Editing a nanobody against a PadR domain

The target is Transcription regulator PadR N-terminal domain-containing protein.

Target sequence: MYFPTSSALIEFLILAVLEQGDSYGYEISQTIKLIANIKESTLYPILKKLEGNSFLTTYSREFQGRMRKYYSLTNGGIEQLLTLKDEWALYTDTINGIIEGSIRHDKN

Starting nanobody, numbered sequentially along the chain, as is the target: EVQLVESGGGLVQAGGSLRLSCVASGIILSKYSMAWYRQPPGNERDWVATIRDDKEYYADSVKGRFTVSRDNAKNTLYLQMNSLEPEDTATYYCWDQGHKIWGQGTLVTVSS

The predicted pose of the binder on its target:
């Protein structure tokens, strides 16, 4: 990708994935890789950070004879996701306005 | 002047219902999230519900009992509260996330 993807954006995308339903680390990583060249060694610390901030919780469930760790949004995670959605909307609207020439800084 | 003004609070028996209103003046409610928060006596402000576009989001403690909505023509955010419990006792605040503005609050007391 020409534009780099920050860790803050990856955190936002993880929360957005989990809005669609509980998920596990490998499945989350596959979605993030659509926009970012991210390694598992980078993803799992970010998941731990989000859990440490109480934005998500974990539980284990049997899948195909093995225990798999799932991630779920908390109330705090939903609240953070909604904050980031609004910040993203403002960010992209401002960028697009500058690109289109409809937003400029006034000078006196 | 820009402000959010909540109304509709009061004393209600457990199991009862109230409808809160939040009227915006000096601004138009944006496409950004509009939310309800509550502050129980002696505690921090807690998130209750958010509406963003046509999507509604609820804290676990109020799911199925509370409904957030808005009427853009009236520039008003609503919170319908059903099956009220004593634990719902709090001052309820309206939050416009896009403009970063709080309302003054309206007190809800749920007695057993």
């Amino acid at each position: 990708m020409y534009f780099p993807t920050s860790s803050a954006l990856i955190e936002f995308l993880i929360l957005a994935v989990l809005e669609q339903g509980d998920s596990y680390g490998y499945e989350i990583s596959q979605t993030i890789k659509l926009i970012a060249n991210i390694k598992e060694s980078t993803l799992y610390p970010i998941l731990k950070k989000l859990e440490g901030n109480s934005f998500l919780t974990t539980y284990s469930r049997e899948f195909q004879g093995r225990m798999r760790k799932y991630y779920s949004l908390t109330n705090g995670g939903i609240e953070q996701l909604l904050t980031l959605k609004d910040e993203w909307a403002l960010y992209t609207d401002t960028i697009n306005g500058i690109i289109e020439g409809s937003i400029r800084h006034d000078k006196n | 002047e820009v402000q959010l003004v909540e109304s509709g609070g009061g004393l209600v028996q457990a199991g009862g219902s109230l409808r809160l209103s939040c009227v915006a003046s000096g601004i138009i409610l944006s496409k950004y999230s509009m939310a309800w928060y509550r502050q129980p006596p002696g505690n921090e402000r807690d998130w209750v519900a958010t509406i963003r576009d046509d999507k509604e989001y609820y804290a676990d403690s109020v799911k199925g009992r509370f409904t957030v909505s808005r009427d853009n023509a009236k520039n008003t955010l609503y919170l319908q509260m059903n099956s009220l419990e004593p634990e719902d006792t709090a001052t309820y605040y309206c939050w416009d996330q896009g403009h970063k503005i709080w309302g003054q609050g309206t007190l809800v007391t749920v007695s057993s």

Every structure and outcome here is computed, and no binding has been measured.

Trial 1. We begin with the nanobody's tyrosine 32 to arginine. This CDR1 tyrosine rests against the target's Asp86 and Ala89. The edit is predicted to be neutral, so the starting design remains the incumbent, our best so far. Arginine covers the same residues, perhaps because its long stem can stand in for the ring. Elsewhere, the binder's Lys31 loses its salt bridge to the target's Asp93.

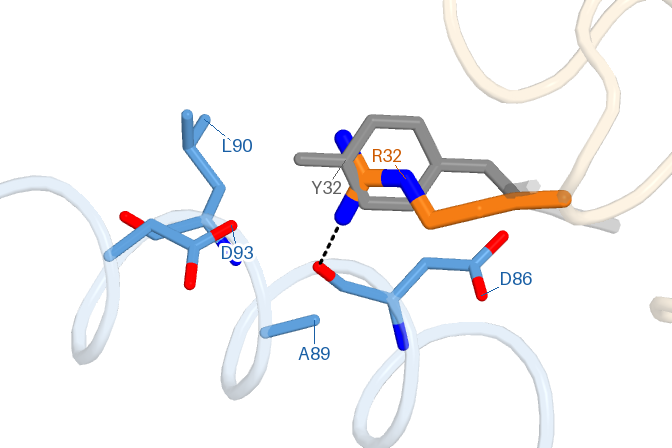
Tyrosine 32 (gray) to arginine (orange), with the target's Asp86, Ala89, Leu90 and Asp93 in blue. In every panel, a dashed line is a polar contact in that particular model; only those that persist from model to model count as bonds in the text.

Trial 2. In CDR2, we change tyrosine 57 to isoleucine. The tyrosine hydrogen-bonds to the target's Glu19 and Lys85 while lying against Ile78 and Leu82. Predicted binding is far weaker, and the model cannot place the binder reliably. Isoleucine is hydrophobic, but it probably lacks both the reach and the polar tip this site needs.

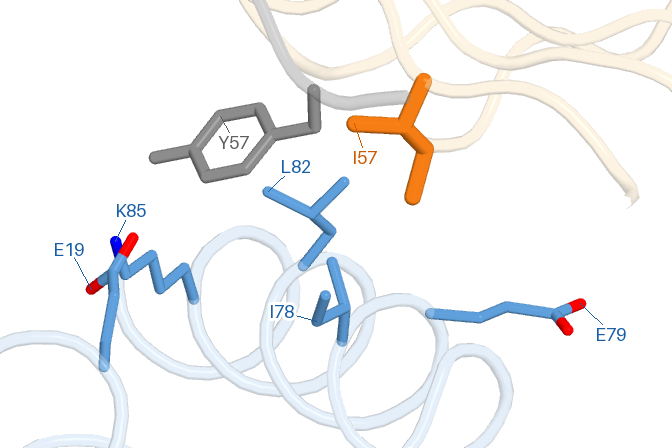
Tyrosine 57 to isoleucine, near the target's Glu19, Ile78, Leu82 and Lys85.

Trial 3. Two edits come together: serine 33 to isoleucine and tyrosine 57 to serine. Ser33, in CDR1, hydrogen-bonds to the target's Asp86 through both backbone and side chain, and Tyr57 has the contacts just described. The pair is predicted to destabilize the complex severely, leaving no trustworthy arrangement. Either lost side chain could be responsible.

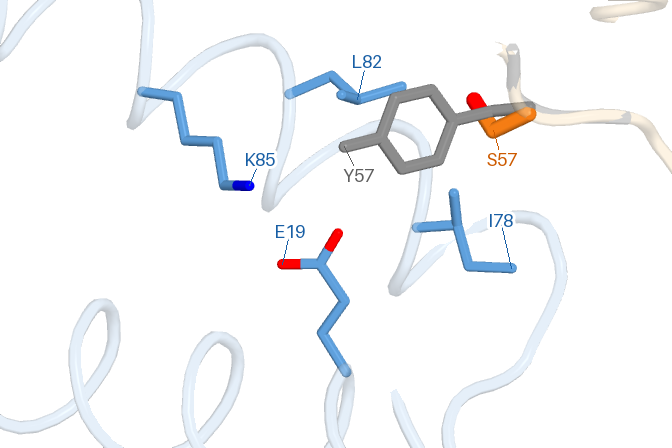
Tyrosine 57 to serine, overlaid on the earlier pose beside the target's Glu19, Ile78, Leu82 and Lys85.

Trial 4. Next is arginine 52 to tyrosine, in CDR2. The arginine forms a salt bridge with the target's Asp86, leans on Lys85 and hydrogen-bonds to that lysine's backbone. This edit is predicted to be strongly deleterious, and the binder's position becomes uncertain. Removing a positive charge beside an aspartate is a plausible cause.

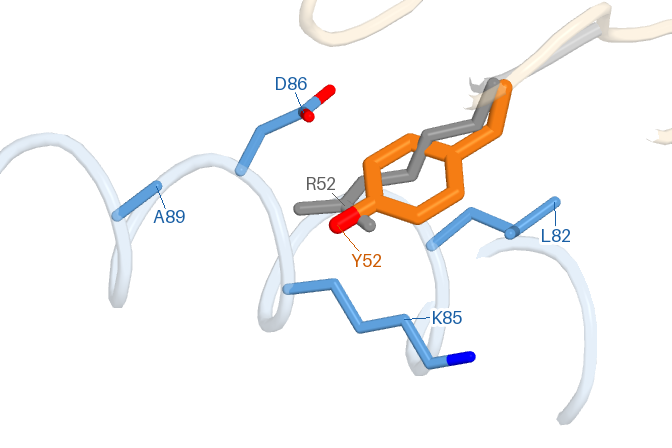
Arginine 52 to tyrosine, with the target's Leu82, Lys85, Asp86 and Ala89.

Trial 5. We try tyrosine 57 to lysine, at the ring that spans the target's Glu19, Ile78, Leu82 and Lys85. Predicted binding is much weaker, with no dependable model of the complex. Lysine could in principle pair with Glu19, but it offers no flat hydrophobic face and might be repelled by Lys85.

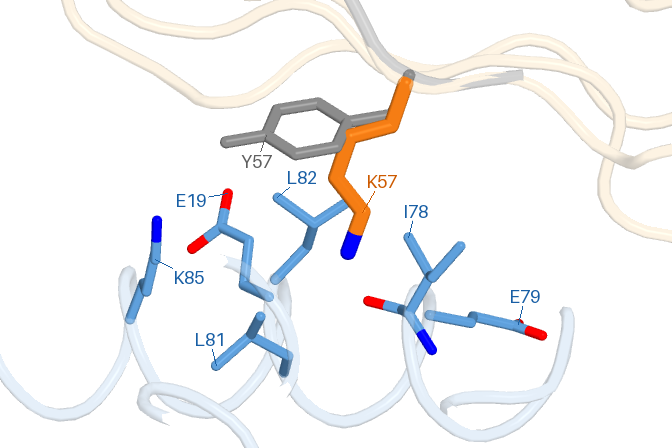
Tyrosine 57 to lysine, overlaid on the earlier pose near the target's Glu19, Ile78, Leu82 and Lys85.

Trial 6. Now take tyrosine 57 to threonine, with those same contacts at stake. The complex is predicted to be greatly destabilized, and no clear binding mode emerges. Threonine has a hydroxyl, but presumably holds it too near the backbone to reach the target's Glu19.

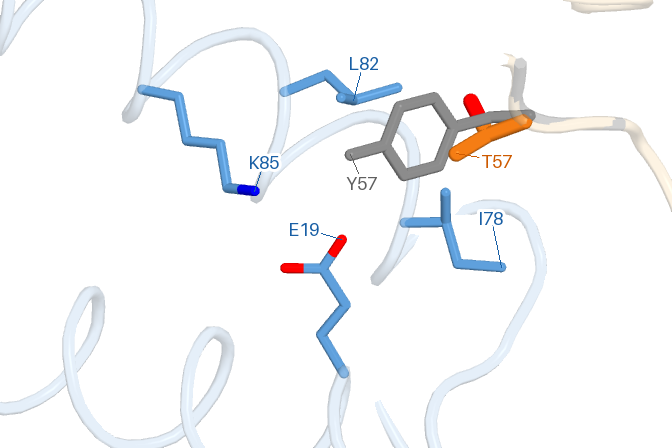
Tyrosine 57 to threonine, overlaid on the earlier pose with the target's Glu19, Ile78, Leu82 and Lys85.

Trial 7. We combine tyrosine 32 to glycine with tyrosine 57 to phenylalanine. The first tyrosine covers the target's Asp86 and Ala89, and the second hydrogen-bonds to Glu19 and Lys85. Together the edits are predicted to be highly deleterious, and the binder is not placed convincingly. The missing ring at 32, the missing hydroxyl at 57, or both could explain it.

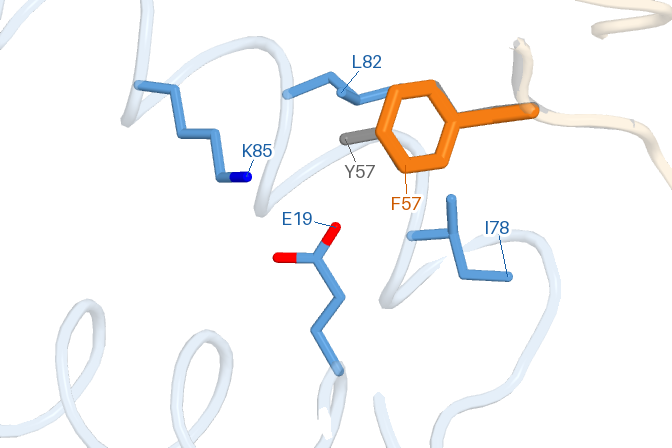
Tyrosine 57 to phenylalanine, overlaid on the earlier pose beside the target's Glu19, Ile78, Leu82 and Lys85.

Trial 8. Here the edits are threonine 50 to leucine and alanine 59 to phenylalanine, both in CDR2. Thr50 sits against the target's Leu82, while Ala59 only grazes Asn75. The pair is predicted to stabilize the complex, and this design becomes the incumbent. Leu50 now meets Leu82, and Phe59 lies against Asn75. The binder's Trp47 gains a hydrogen bond to the Asn75 backbone, although its Gln97 loses touch with the target's Thr83 and its Asp46 comes near the like-charged Glu79. Fuller hydrophobic packing probably accounts for the gain, but we cannot credit either edit alone.

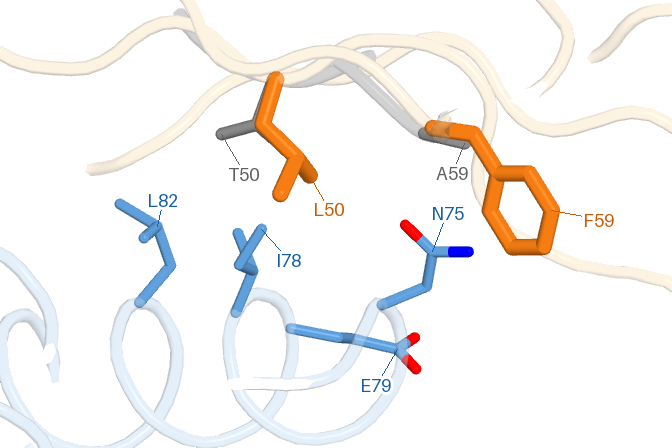
Threonine 50 to leucine and alanine 59 to phenylalanine, with the target's Asn75, Ile78, Glu79 and Leu82.

Trial 9. On this new incumbent, we repeat arginine 52 to tyrosine. The arginine keeps its earlier contacts and also touches the target's Leu82. Predicted binding is weaker, though the loss is smaller than in trial 4. Tyrosine still rests on Leu82 and Lys85, but the salt bridge and backbone hydrogen bond are gone, suggesting that packing only partly replaces arginine.

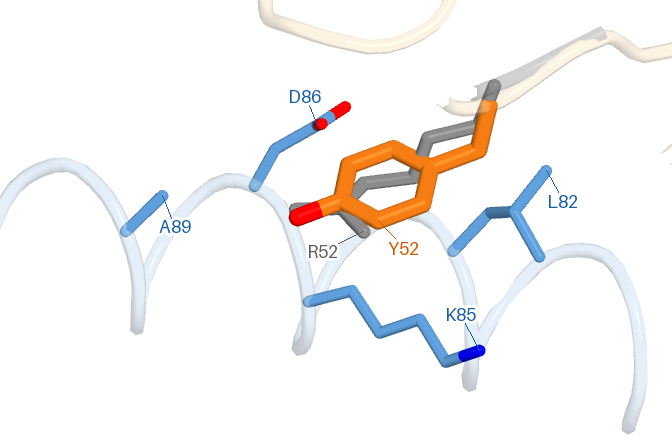
Arginine 52 to tyrosine, beside the target's Leu82, Lys85, Asp86 and Ala89.

Trial 10. Consider arginine 52 to isoleucine, again at the side chain touching the target's Leu82, Lys85 and Asp86. The edit is predicted to be severely deleterious, with no reliable placement. Short, branched isoleucine likely forfeits the polar contacts along with some of the packing that tyrosine preserved.

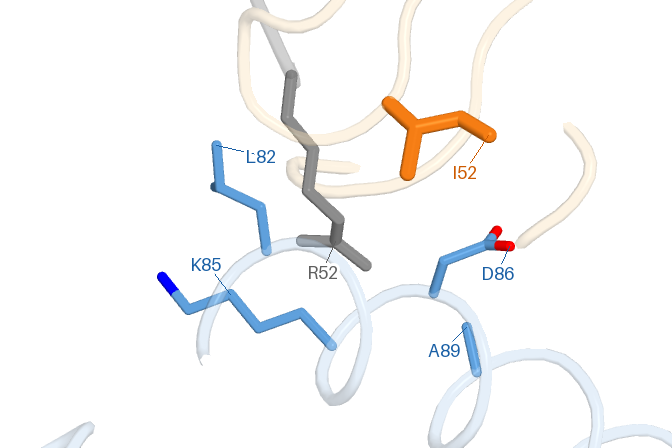
Arginine 52 to isoleucine, with the target's Leu82, Lys85, Asp86 and Ala89.

Trial 11. We pair serine 33 to glycine with phenylalanine 59 to alanine. The serine hydrogen-bonds to the target's Asp86, and the phenylalanine covers Asn75. Predicted binding is far weaker, and the docking is uncertain. The starting design managed with Ala59, which casts suspicion on the lost serine hydroxyl, but this trial does not separate the edits.

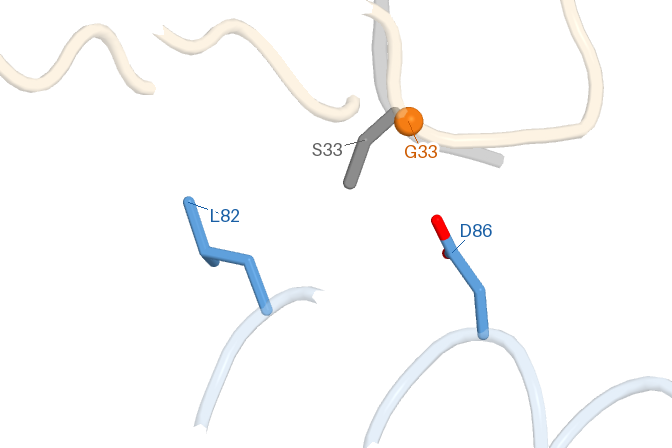
Serine 33 to glycine, near the target's Leu82 and Asp86.

Trial 12. In CDR3, the edit is glutamine 97 to glycine. The glutamine at this stage simply presses against the target's Asp86. The change is predicted to be beneficial, and we carry it forward in a new incumbent. Glycine hardly reaches Asp86, so no new contact at this position explains the gain. It may relieve crowding or let the loop settle differently.

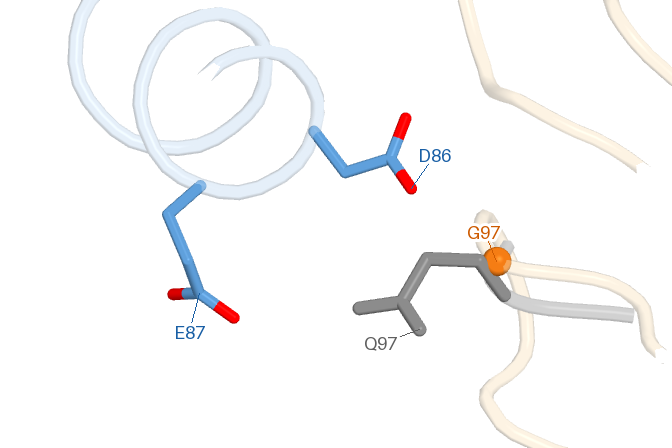
Glutamine 97 to glycine, with the target's Asp86 and Glu87.

Trial 13. We make tyrosine 57 to phenylalanine together with glycine 97 to serine. Tyr57 now hydrogen-bonds to the target's Glu19 and lies against it, Ile78 and Leu82, while Gly97 just brushes Asp86. The combination is predicted to destabilize the complex greatly, leaving its geometry unresolved. As in trial 7, losing the tyrosine hydroxyl may matter, but a second edit clouds the inference.

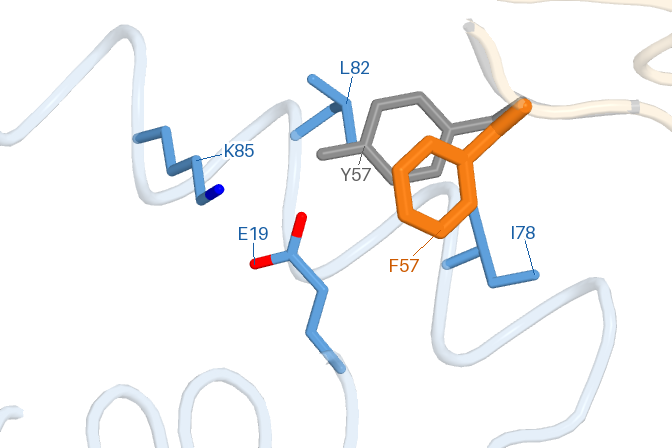
Tyrosine 57 to phenylalanine, overlaid on the earlier pose with the target's Glu19, Ile78, Leu82 and Lys85.

Trial 14. Next comes tyrosine 57 to asparagine, at the same contacts with the target's Glu19, Ile78 and Leu82. Predicted binding is much weaker, and no credible arrangement appears. Asparagine can donate hydrogen bonds, but is probably too short and polar to do the ring's work.

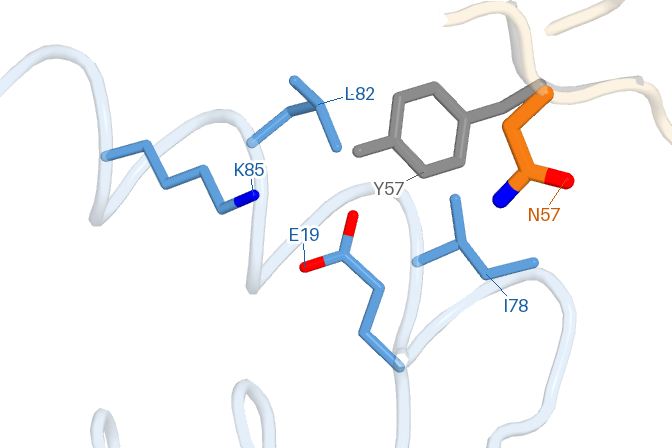
Tyrosine 57 to asparagine, overlaid on the earlier pose near the target's Glu19, Ile78, Leu82 and Lys85.

Trial 15. We change glycine 97 to glutamate, where the incumbent scarcely meets the target's Asp86. This is predicted to be strongly deleterious. The glutamate presses on Asp86 and brings its negative charge close to both that residue and Glu87, while the binder's Tyr37 loses its packing against the target's Glu79. Repulsion likely adds to the cost of restoring a side chain.

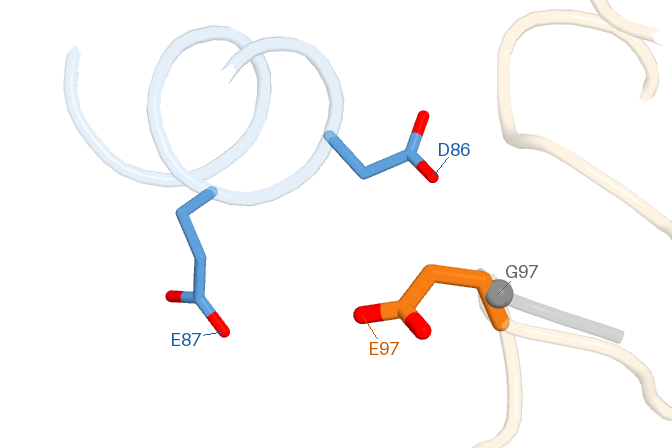
Glycine 97 to glutamate, beside the target's Asp86 and Glu87.

Trial 16. At that same light contact with the target's Asp86, we try glycine 97 to arginine. The edit is predicted to destabilize the complex sharply. Arginine hydrogen-bonds to Thr83 and rests on it and Asp86, and the binder's Tyr57 regains its bond to the target's Lys85. However, the binder's Lys100 loses its salt bridge to Glu87. With both charges faring badly, bulk at 97 looks like a shared problem.

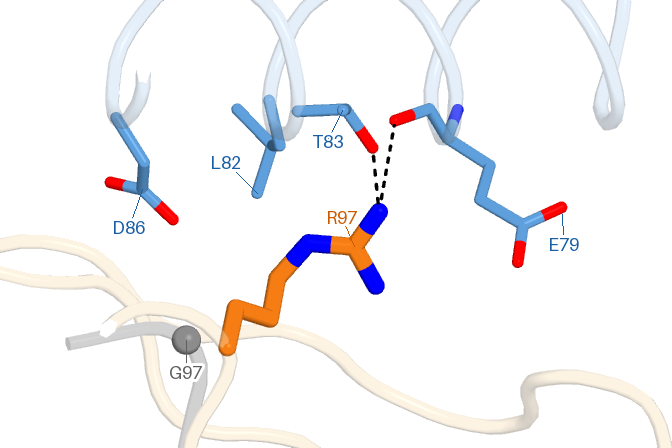
Glycine 97 to arginine, with the target's Glu79, Leu82, Thr83 and Asp86.

Trial 17. We take tyrosine 32 to aspartate, at the ring covering the target's Asp86 and Ala89. Predicted binding is far weaker, and the binder has no well-defined position. Unlike the arginine tolerated earlier, aspartate is short and negative, so it probably loses packing and is repelled by Asp86.

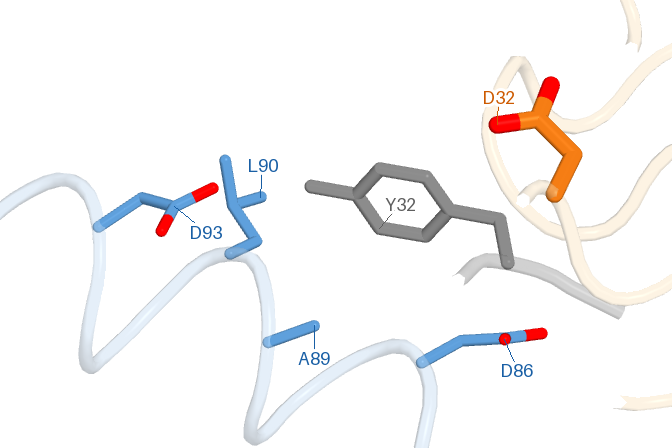
Tyrosine 32 to aspartate, overlaid on the earlier pose beside the target's Asp86, Ala89, Leu90 and Asp93.

The best design overall comes from trial 12 and carries threonine 50 to leucine, alanine 59 to phenylalanine and glutamine 97 to glycine. Its predicted binding is far stronger than at the start, and its interface is modelled with confidence.

Final sequence: EVQLVESGGGLVQAGGSLRLSCVASGIILSKYSMAWYRQPPGNERDWVALIRDDKEYYFDSVKGRFTVSRDNAKNTLYLQMNSLEPEDTATYYCWDGGHKIWGQGTLVTVSS

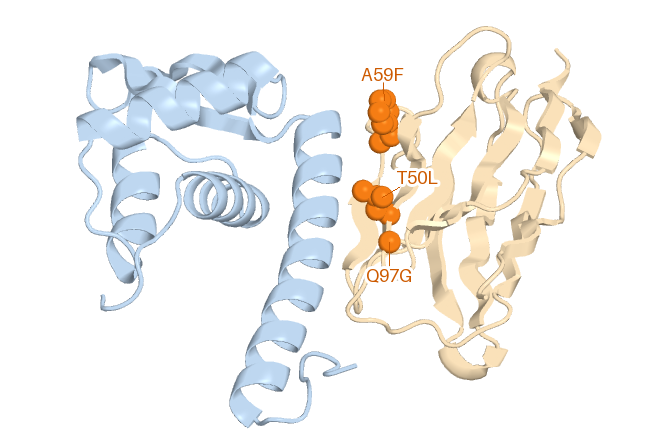
The whole final complex, with the target pale blue, the binder pale orange and the changed side chains as orange spheres.

So what does this target want? It presents a helical, largely acidic surface around hydrophobic Ile78 and Leu82. The predictions favor covering that patch with the binder's Trp47, Leu50 and Tyr57, with Phe59 alongside on Asn75. Position 57 appears to need tyrosine, whose ring packs while its hydroxyl reaches the target's Glu19.

Around this core, the favored design uses Ser33 and Tyr37 to hydrogen-bond to the target's Asp86 and Glu79. Its Lys31, Lys55 and Lys100 pair with the target's Asp93, Glu19 and Glu87, though these lysines were never edited. Arginine is preferred at binder position 52, but in the final model it packs against Leu82 and Lys85 without its earlier salt bridge, so its length may matter as well as its charge.

The predictions also favor a large side chain at 32, tyrosine or arginine, and glycine at 97. They argue against replacing Tyr57, shortening Arg52, adding bulk at 97, or placing acidic side chains next to the target's Asp86 and Glu87.